Q: Which surface of the target does the binder cover? The target is a bacterial O-acetyl-ADP-ribose deacetylase, and the binder is a 66-residue minibinder.

Target: MQYQCGPNILELVPGDICHQKVDAIVNAANDQLIAGGGVCGAIHKAAGPELSVACQAIGGCPTGESRITPGFKLPAKYVIHAVGPMWHSRSADAVQLESAYVSALTLASQHNCQSIAFPAISTGIFGYPLDEAAGIAIRTVAQFLEHQTQITLVRFVFMNDETFEAFRYAARRHLASTTVIGK

Starting binder: MFKENLYQFFLELYENRLKLLDRMKEEKEEFKKKNKDGDDEEYDEAIERFEKYLKFLKRMIKIFAR

Predicted complex (target, then binder):
Amino acid sequence: MQYQCGPNILELVPGDICHQKVDAIVNAANDQLIAGGGVCGAIHKAAGPELSVACQAIGGCPTGESRITPGFKLPAKYVIHAVGPMWHSRSADAVQLESAYVSALTLASQHNCQSIAFPAISTGIFGYPLDEAAGIAIRTVAQFLEHQTQITLVRFVFMNDETFEAFRYAARRHLASTTVIGK
Amino acid sequence: MFKENLYQFFLELYENRLKLLDRMKEEKEEFKKKNKDGDDEEYDEAIERFEKYLKFLKRMIKIFAR
């Protein structure tokens, strides 16, 4: 699924974030920047042990922020470690999730990336309700891509069908006036 | 030469979120008036996170205005 957002493309695909041939992939990171389970564990494993060393040198990242490292053994040039909120049913959680996406897009722009791939941030163990998290992700990224940006492609990559469908639904609701390209 | 225009993106976010922060501060003050001894720690935590985000957005506005 591809959506035209201003001069740029928002894309939703099933697959493995570790295999994406983009300038940067985003890690759904914890605030200690240590290898966790799920997407985070897979990224650390695929990048090799130098990623953990680079993350330790940074020493952590507050919720709502991101940090950048090389991709090491990954096809992507960079890994952007974005820390989303743990869900506590508070208005600030939505702002922190938005901040995580904005921070990652900003770092990618500052590092001259033209393409970036995201997982769903905060929806796994962090417990953010899937439909709400998808809405925040889609609105934030689409708003960014509506402008003249160096990043011309944002790809969301999903390991499971439930998450993919939630993001498709959010895209249909929030991008209804946007031209769908392909499939 | 193509020039990235993130100034408008950050300005739009900043202005919208500043209004939300102002509203949150008003809600805290209303809570305090009704609950003189009430625990307002949740309001303080949320306001701090919003202010941190606004500072980030403000920095980006300055960077991309140049």
């Amino acid at each position: 699924m591809q959506y035209q957002c201003g001069p740029n493309i928002l894309e939703l695909v099933p697959g493995d974030i570790c295999h994406q041939k983009v300038d940067a992939i985003v890690n759904a990171a914890n605030d200690q920047l240590i290898a966790g389970g799920g997407v985070c564990g897979a990224i650390h494993k695929a990048a090799g042990p130098e990623l953990s060393v680079a993350c330790q040198a940074i020493g952590g990242c507050p919720t709502g922020e991101s940090r950048i490292t090389p991709g090491f053994k990954l096809p992507a040039k960079y890994v952007i470690h974005a820390v989303g909120p743990m869900w506590h049913s508070r208005s600030a959680d939505a702002v922190q999730l938005e901040s995580a996406y904005v921070s990652a897009l900003t770092l990618a722009s500052q590092h001259n990336c033209q393409s970036i791939a995201f997982p769903a941030i905060s929806t796994g163990i962090f417990g953010y309700p899937l439909d709400e998290a998808a809405g925040i992700a889609i609105r934030t990224v689409a708003q960014f891509l509506e402008h003249q940006t160096q990043i011309t492609l944002v790809r969301f990559v999903f390991m499971n069908d439930e998450t993919f469908e939630a993001f498709r639904y959010a895209a249909r609701r929030h991008l209804a006036s946007t031209t769908v390209i392909g499939k | 030469m193509f020039k990235e225009n993130l100034y408008q993106f950050f300005l739009e976010l900043y202005e919208n979120r500043l209004k939300l922060l102002d509203r949150m501060k008003e809600e805290k003050e209303e809570f305090k008036k009704k609950n003189k001894d009430g625990d307002d720690e949740e309001y303080d935590e949320a306001i701090e996170r919003f202010e941190k985000y606004l500072k980030f957005l403000k920095r980006m506005i300055k960077i991309f205005a140049r």

A: The binder's two helices lie across a helical face of the target that includes V95, E98, V102, T106 and F144. Its N-terminal loop runs beside the target's loop at H147 to T149. All structures and outcomes here are computed predictions, with no experimental check.

Q: Each trial mutates the parent sequence, meaning the best binder so far. What do N5Y and Y53T do?

A: Predicted binding is greatly reduced. In the parent, loop residue N5 makes a backbone hydrogen bond with the target's Q148. Y53, in the second helix, rests against the target's V95, E98 and S99 and hydrogen-bonds to E98. Threonine probably cannot span that patch, but the variant has no reliable pose and either mutation could be responsible.

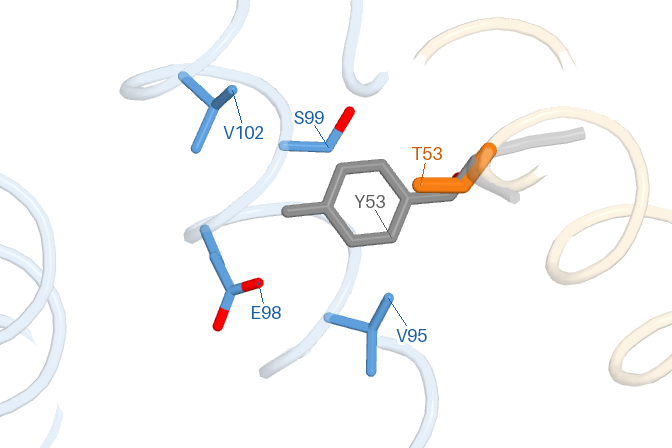
Y53T near the target's V95, E98, S99 and V102, laid onto the parent's pose, with the old side chain gray, the new one orange and target residues blue. These views use one predicted model apiece and draw its polar contacts as dashes; the discussion ignores those that don't recur across predictions.

Q: What about F2Y, in the N-terminal loop?

A: Predicted binding is essentially unchanged. Tyrosine keeps phenylalanine's contacts with the target's Q148 and T149 and also reaches Q150. The added hydroxyl seems to fit without offering an advantage, so the parent stays.

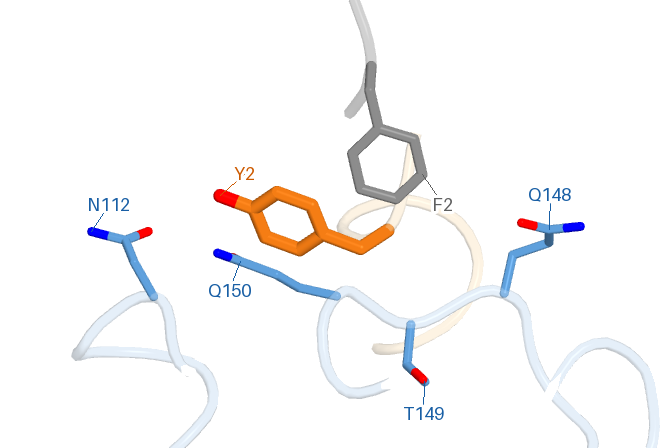
F2Y beside the target's Q148, T149 and Q150, with the old binder laid onto the new pose.

Q: How do F10Y and Y53V fare together?

A: The variant is far inferior by the score, and its placement is uncertain. F10, in the first helix, normally touches the target's T106, and tyrosine adds a polar group there. Valine at 53 lacks both the ring and the hydroxyl that bonds to the target's E98. The two effects cannot be separated.

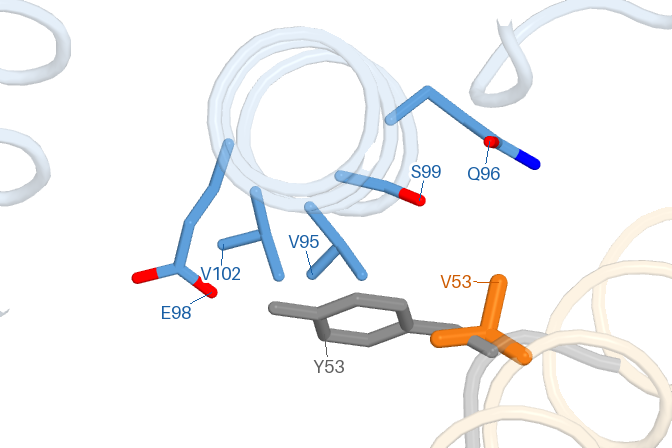
Y53V with the target's V95, Q96, E98, S99 and V102.

Q: And Q8M with F9L, in the first helix?

A: They are predicted to impair binding severely, leaving no dependable pose. Q8 only grazes the target's H147, whereas F9 nestles among its V102, Q143, F144 and H147. Losing that broad aromatic surface is the likelier cause, though this trial does not isolate it.

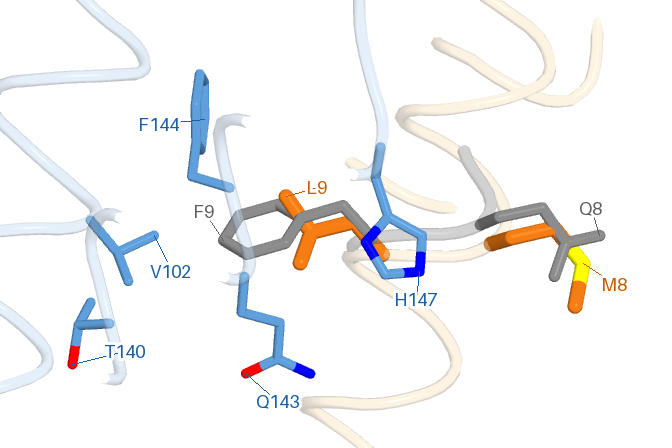
Q8M and F9L near the target's V102, Q143, F144 and H147.

Q: What happens with N5S and K52R?

A: Predicted binding is improved, and both enter the parent sequence. Where N5 bonds backbone to backbone with the target's Q148, serine lies against that residue and hydrogen-bonds to its backbone. In the second helix, K52's salt bridge to the target's E65 disappears, and arginine only brushes T63 and Q96. A small hydroxyl may suit the loop, but the gain belongs to the pair.

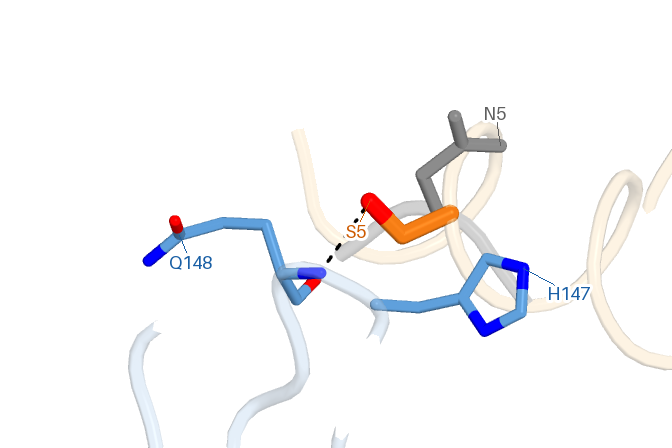
N5S beside the target's H147 and Q148.

Q: What does F56L do in the second helix?

A: This variant is predicted to bind much more weakly. F56 has only light contact with the target's V102 and T106 in this parent, and leucine just skims S99. The binder's L13 also loses its contact with V102, so the ring may support neighboring packing.

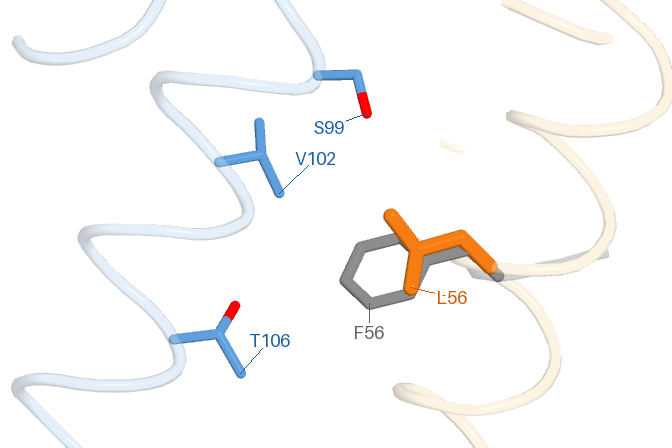
F56L with the target's S99, V102 and T106.

Q: How about F50V, in the same helix?

A: It is superior by the score and is carried forward. Phenylalanine and valine both sit against the target's V95, so a small hydrophobic side chain evidently suffices. The contacts do not explain why it does better.

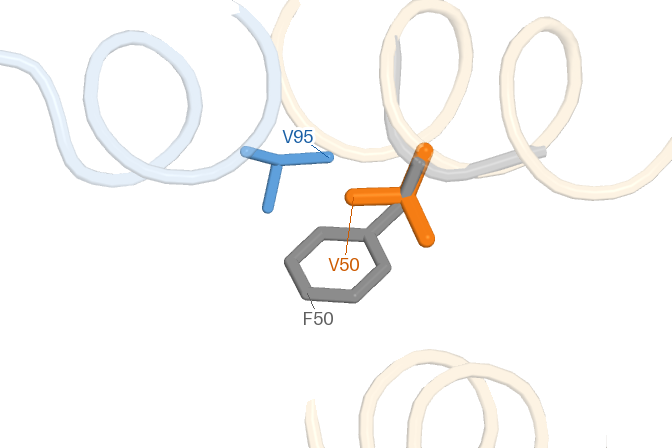
F50V beside the target's V95.

Q: What comes of S5A with E42A?

A: Predicted binding stays about level, and neither is kept. Alanine at 5 gives up the hydrogen bond to the target's Q148 backbone, but still touches H147 and Q148 and adds T149. Position 42, in the second helix, hardly meets the target's R90 either way. Serine's hydrogen bond therefore looks dispensable.

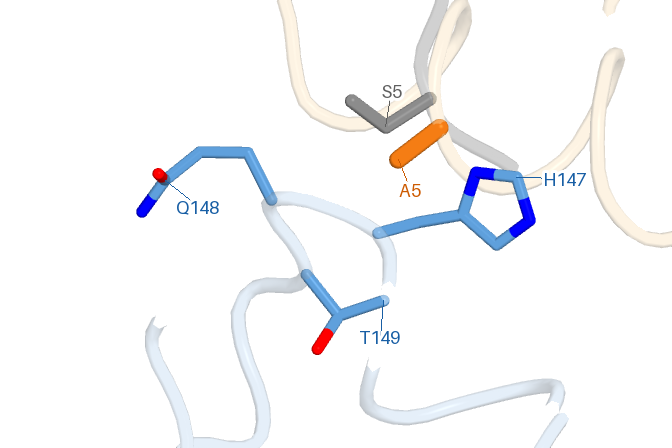
S5A with the target's H147, Q148 and T149.

Q: What is the result of E12P and Y53H?

A: Predicted binding is sharply reduced, with no trustworthy pose. E12 hydrogen-bonds to the target's H147 in the parent, and proline removes that side chain and can distort the first helix. Histidine is shorter than Y53 and may not reproduce its packing or its bond to the target's E98. Either could account for the drop.

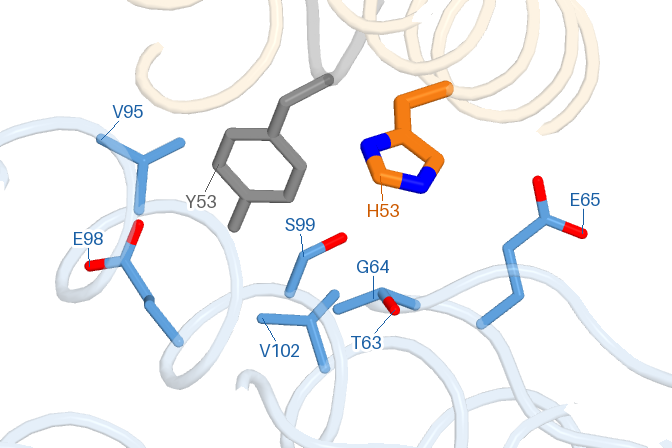
Y53H near the target's E65, V95, E98, S99 and V102.

Q: And L13A with E42V?

A: The pair is much inferior by the score. L13, in the first helix, leans on the target's V102, while alanine makes no lasting contact. Position 42 remains marginal to the target's R90. The binder's R17 also comes close to the target's R139, a potential repulsion. Lost bulk at 13 is a plausible cause, but valine's poor fit to helices could contribute.

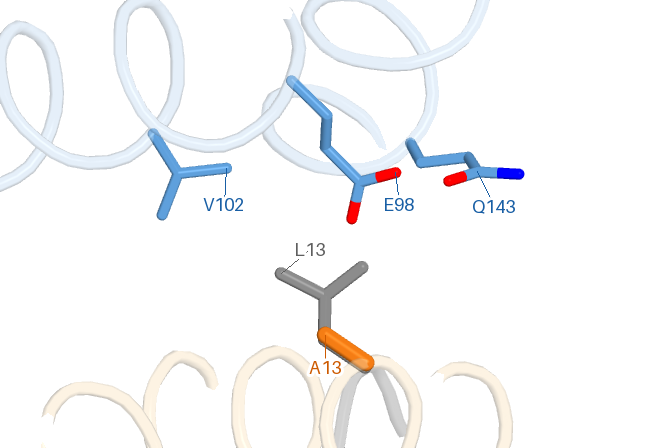
L13A with the target's E98, V102 and Q143.

Q: What about F2Y combined with L13T?

A: Predicted binding hardly changes, so the parent stands. Tyrosine keeps F2's contacts with the target's Q148 to Q150. Threonine leaves the target's V102 and only grazes E98, while the binder's F56 gains contact with S103 and T106, and its M60 with T106. That may compensate, and it suggests leucine's contact with V102 is not essential.

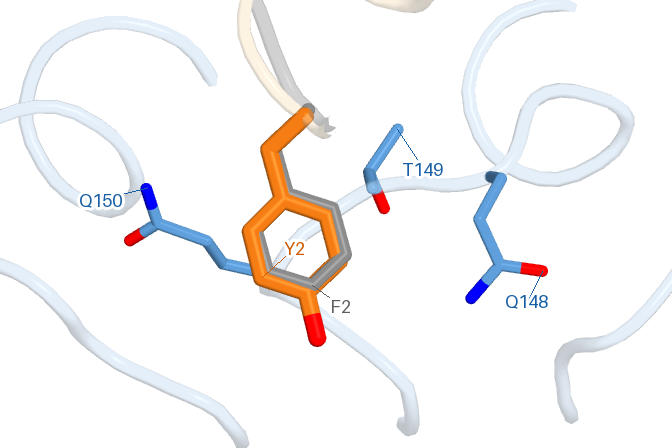
F2Y beside the target's Q148, T149 and Q150.

Q: How does S5A do alongside F9L?

A: Together they are predicted to impair binding greatly. Alanine at 5 retains the target's H147 but loses Q148. Leucine at 9 still meets the target's Q143, F144 and H147, but no longer reaches V102. Since S5A is tolerated in another pairing, suspicion falls on the missing ring.

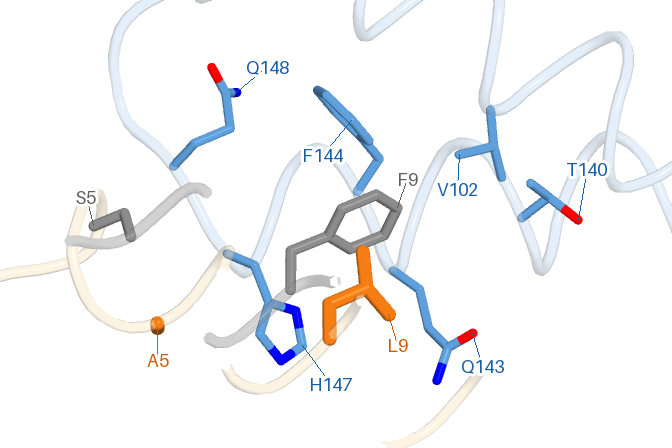
S5A and F9L near the target's V102, Q143, F144, H147 and Q148.

Q: What does R17N do in the first helix?

A: The binder is predicted to bind far more weakly. R17's salt bridge with the target's E98 becomes a neutral hydrogen bond, and the bridge from the binder's E45 to the target's R90 is also lost. This single mutation suggests that arginine's charge and reach matter here.

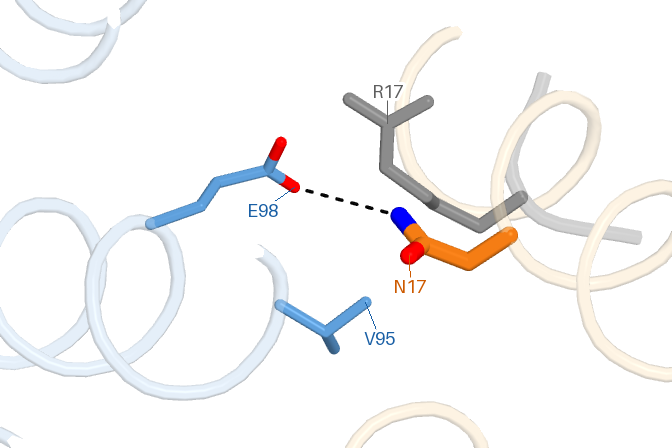
R17N with the target's V95 and E98.

Q: What follows from E4G and R49L?

A: The variant is predicted to bind more tightly and becomes the parent sequence. E4 has no consistent target contact, whereas glycine makes a backbone hydrogen bond with the target's Q148. The loop rearranges: the binder's K3 bonds to the backbone of E146, its F2 shifts to G6 and P7, and its S5 loses the bond to Q148.

In the second helix, R49 touches the target's A92, hydrogen-bonds to Q96 and forms a salt bridge with D93, but sits near the positive R90. Leucine keeps only packing against Q96. Glycine's flexibility, relief of that repulsion, or both could explain the gain.

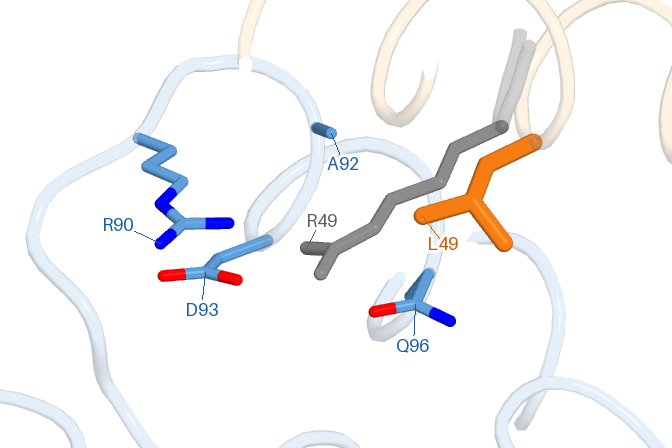
R49L with the target's R90, A92, D93 and Q96.

Q: And E12D?

A: Predicted binding is about the same, and it is not adopted. The shorter aspartate loses E12's hydrogen bond to the target's H147, while the binder's L49 picks up contact with A92. That bond appears to contribute little.

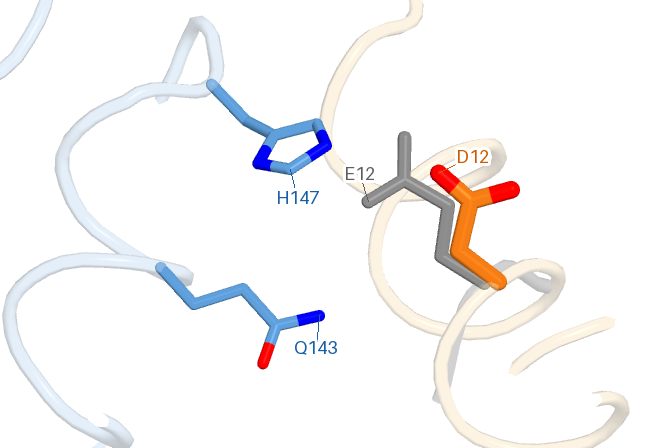
E12D with the target's Q143 and H147.

Q: Which design is best overall?

A: The one carrying E4G, N5S, R49L, F50V and K52R. It is far superior to the start by the score, and its interface is predicted with confidence.

Final binder: MFKGSLYQFFLELYENRLKLLDRMKEEKEEFKKKNKDGDDEEYDEAIELVERYLKFLKRMIKIFAR

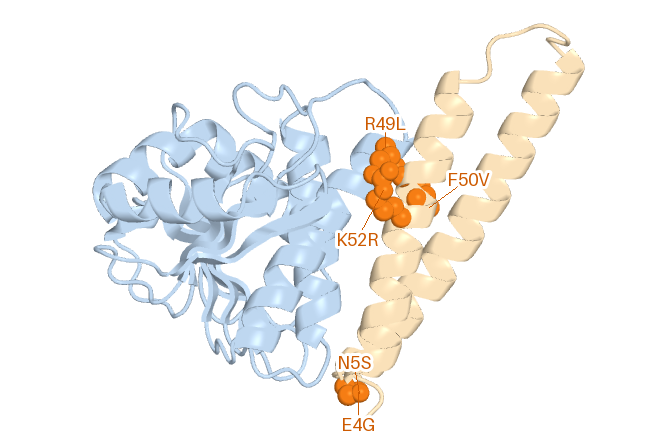
The final complex, with the target pale blue, the binder pale orange and side chains that differ from the start as orange spheres.

Q: What does this target want from a binder?

A: The predictions favor aromatic rings along its helical face: the binder's F9 between V102 and F144, Y53 over V95 to S99, and F56 near T106. They also favor a long positive side chain at binder position 17, opposite the target's E98. The evidence is most direct for F56 and R17, since F9 and Y53 only change alongside other mutations.

Around this core, the preferred design has valine at 50 against the target's V95, leucine at 49 against Q96, and small residues at 4 and 5, where the binder's loop pairs with the target's backbone. Position 2 accepts either phenylalanine or tyrosine, 12 either acidic residue, and 13 leucine or, alongside F2Y, threonine. The predictions argue against shrinking the core rings or removing the charge at 17, and more tentatively against alanine at 13, proline in the first helix and a positive charge beside the target's R90.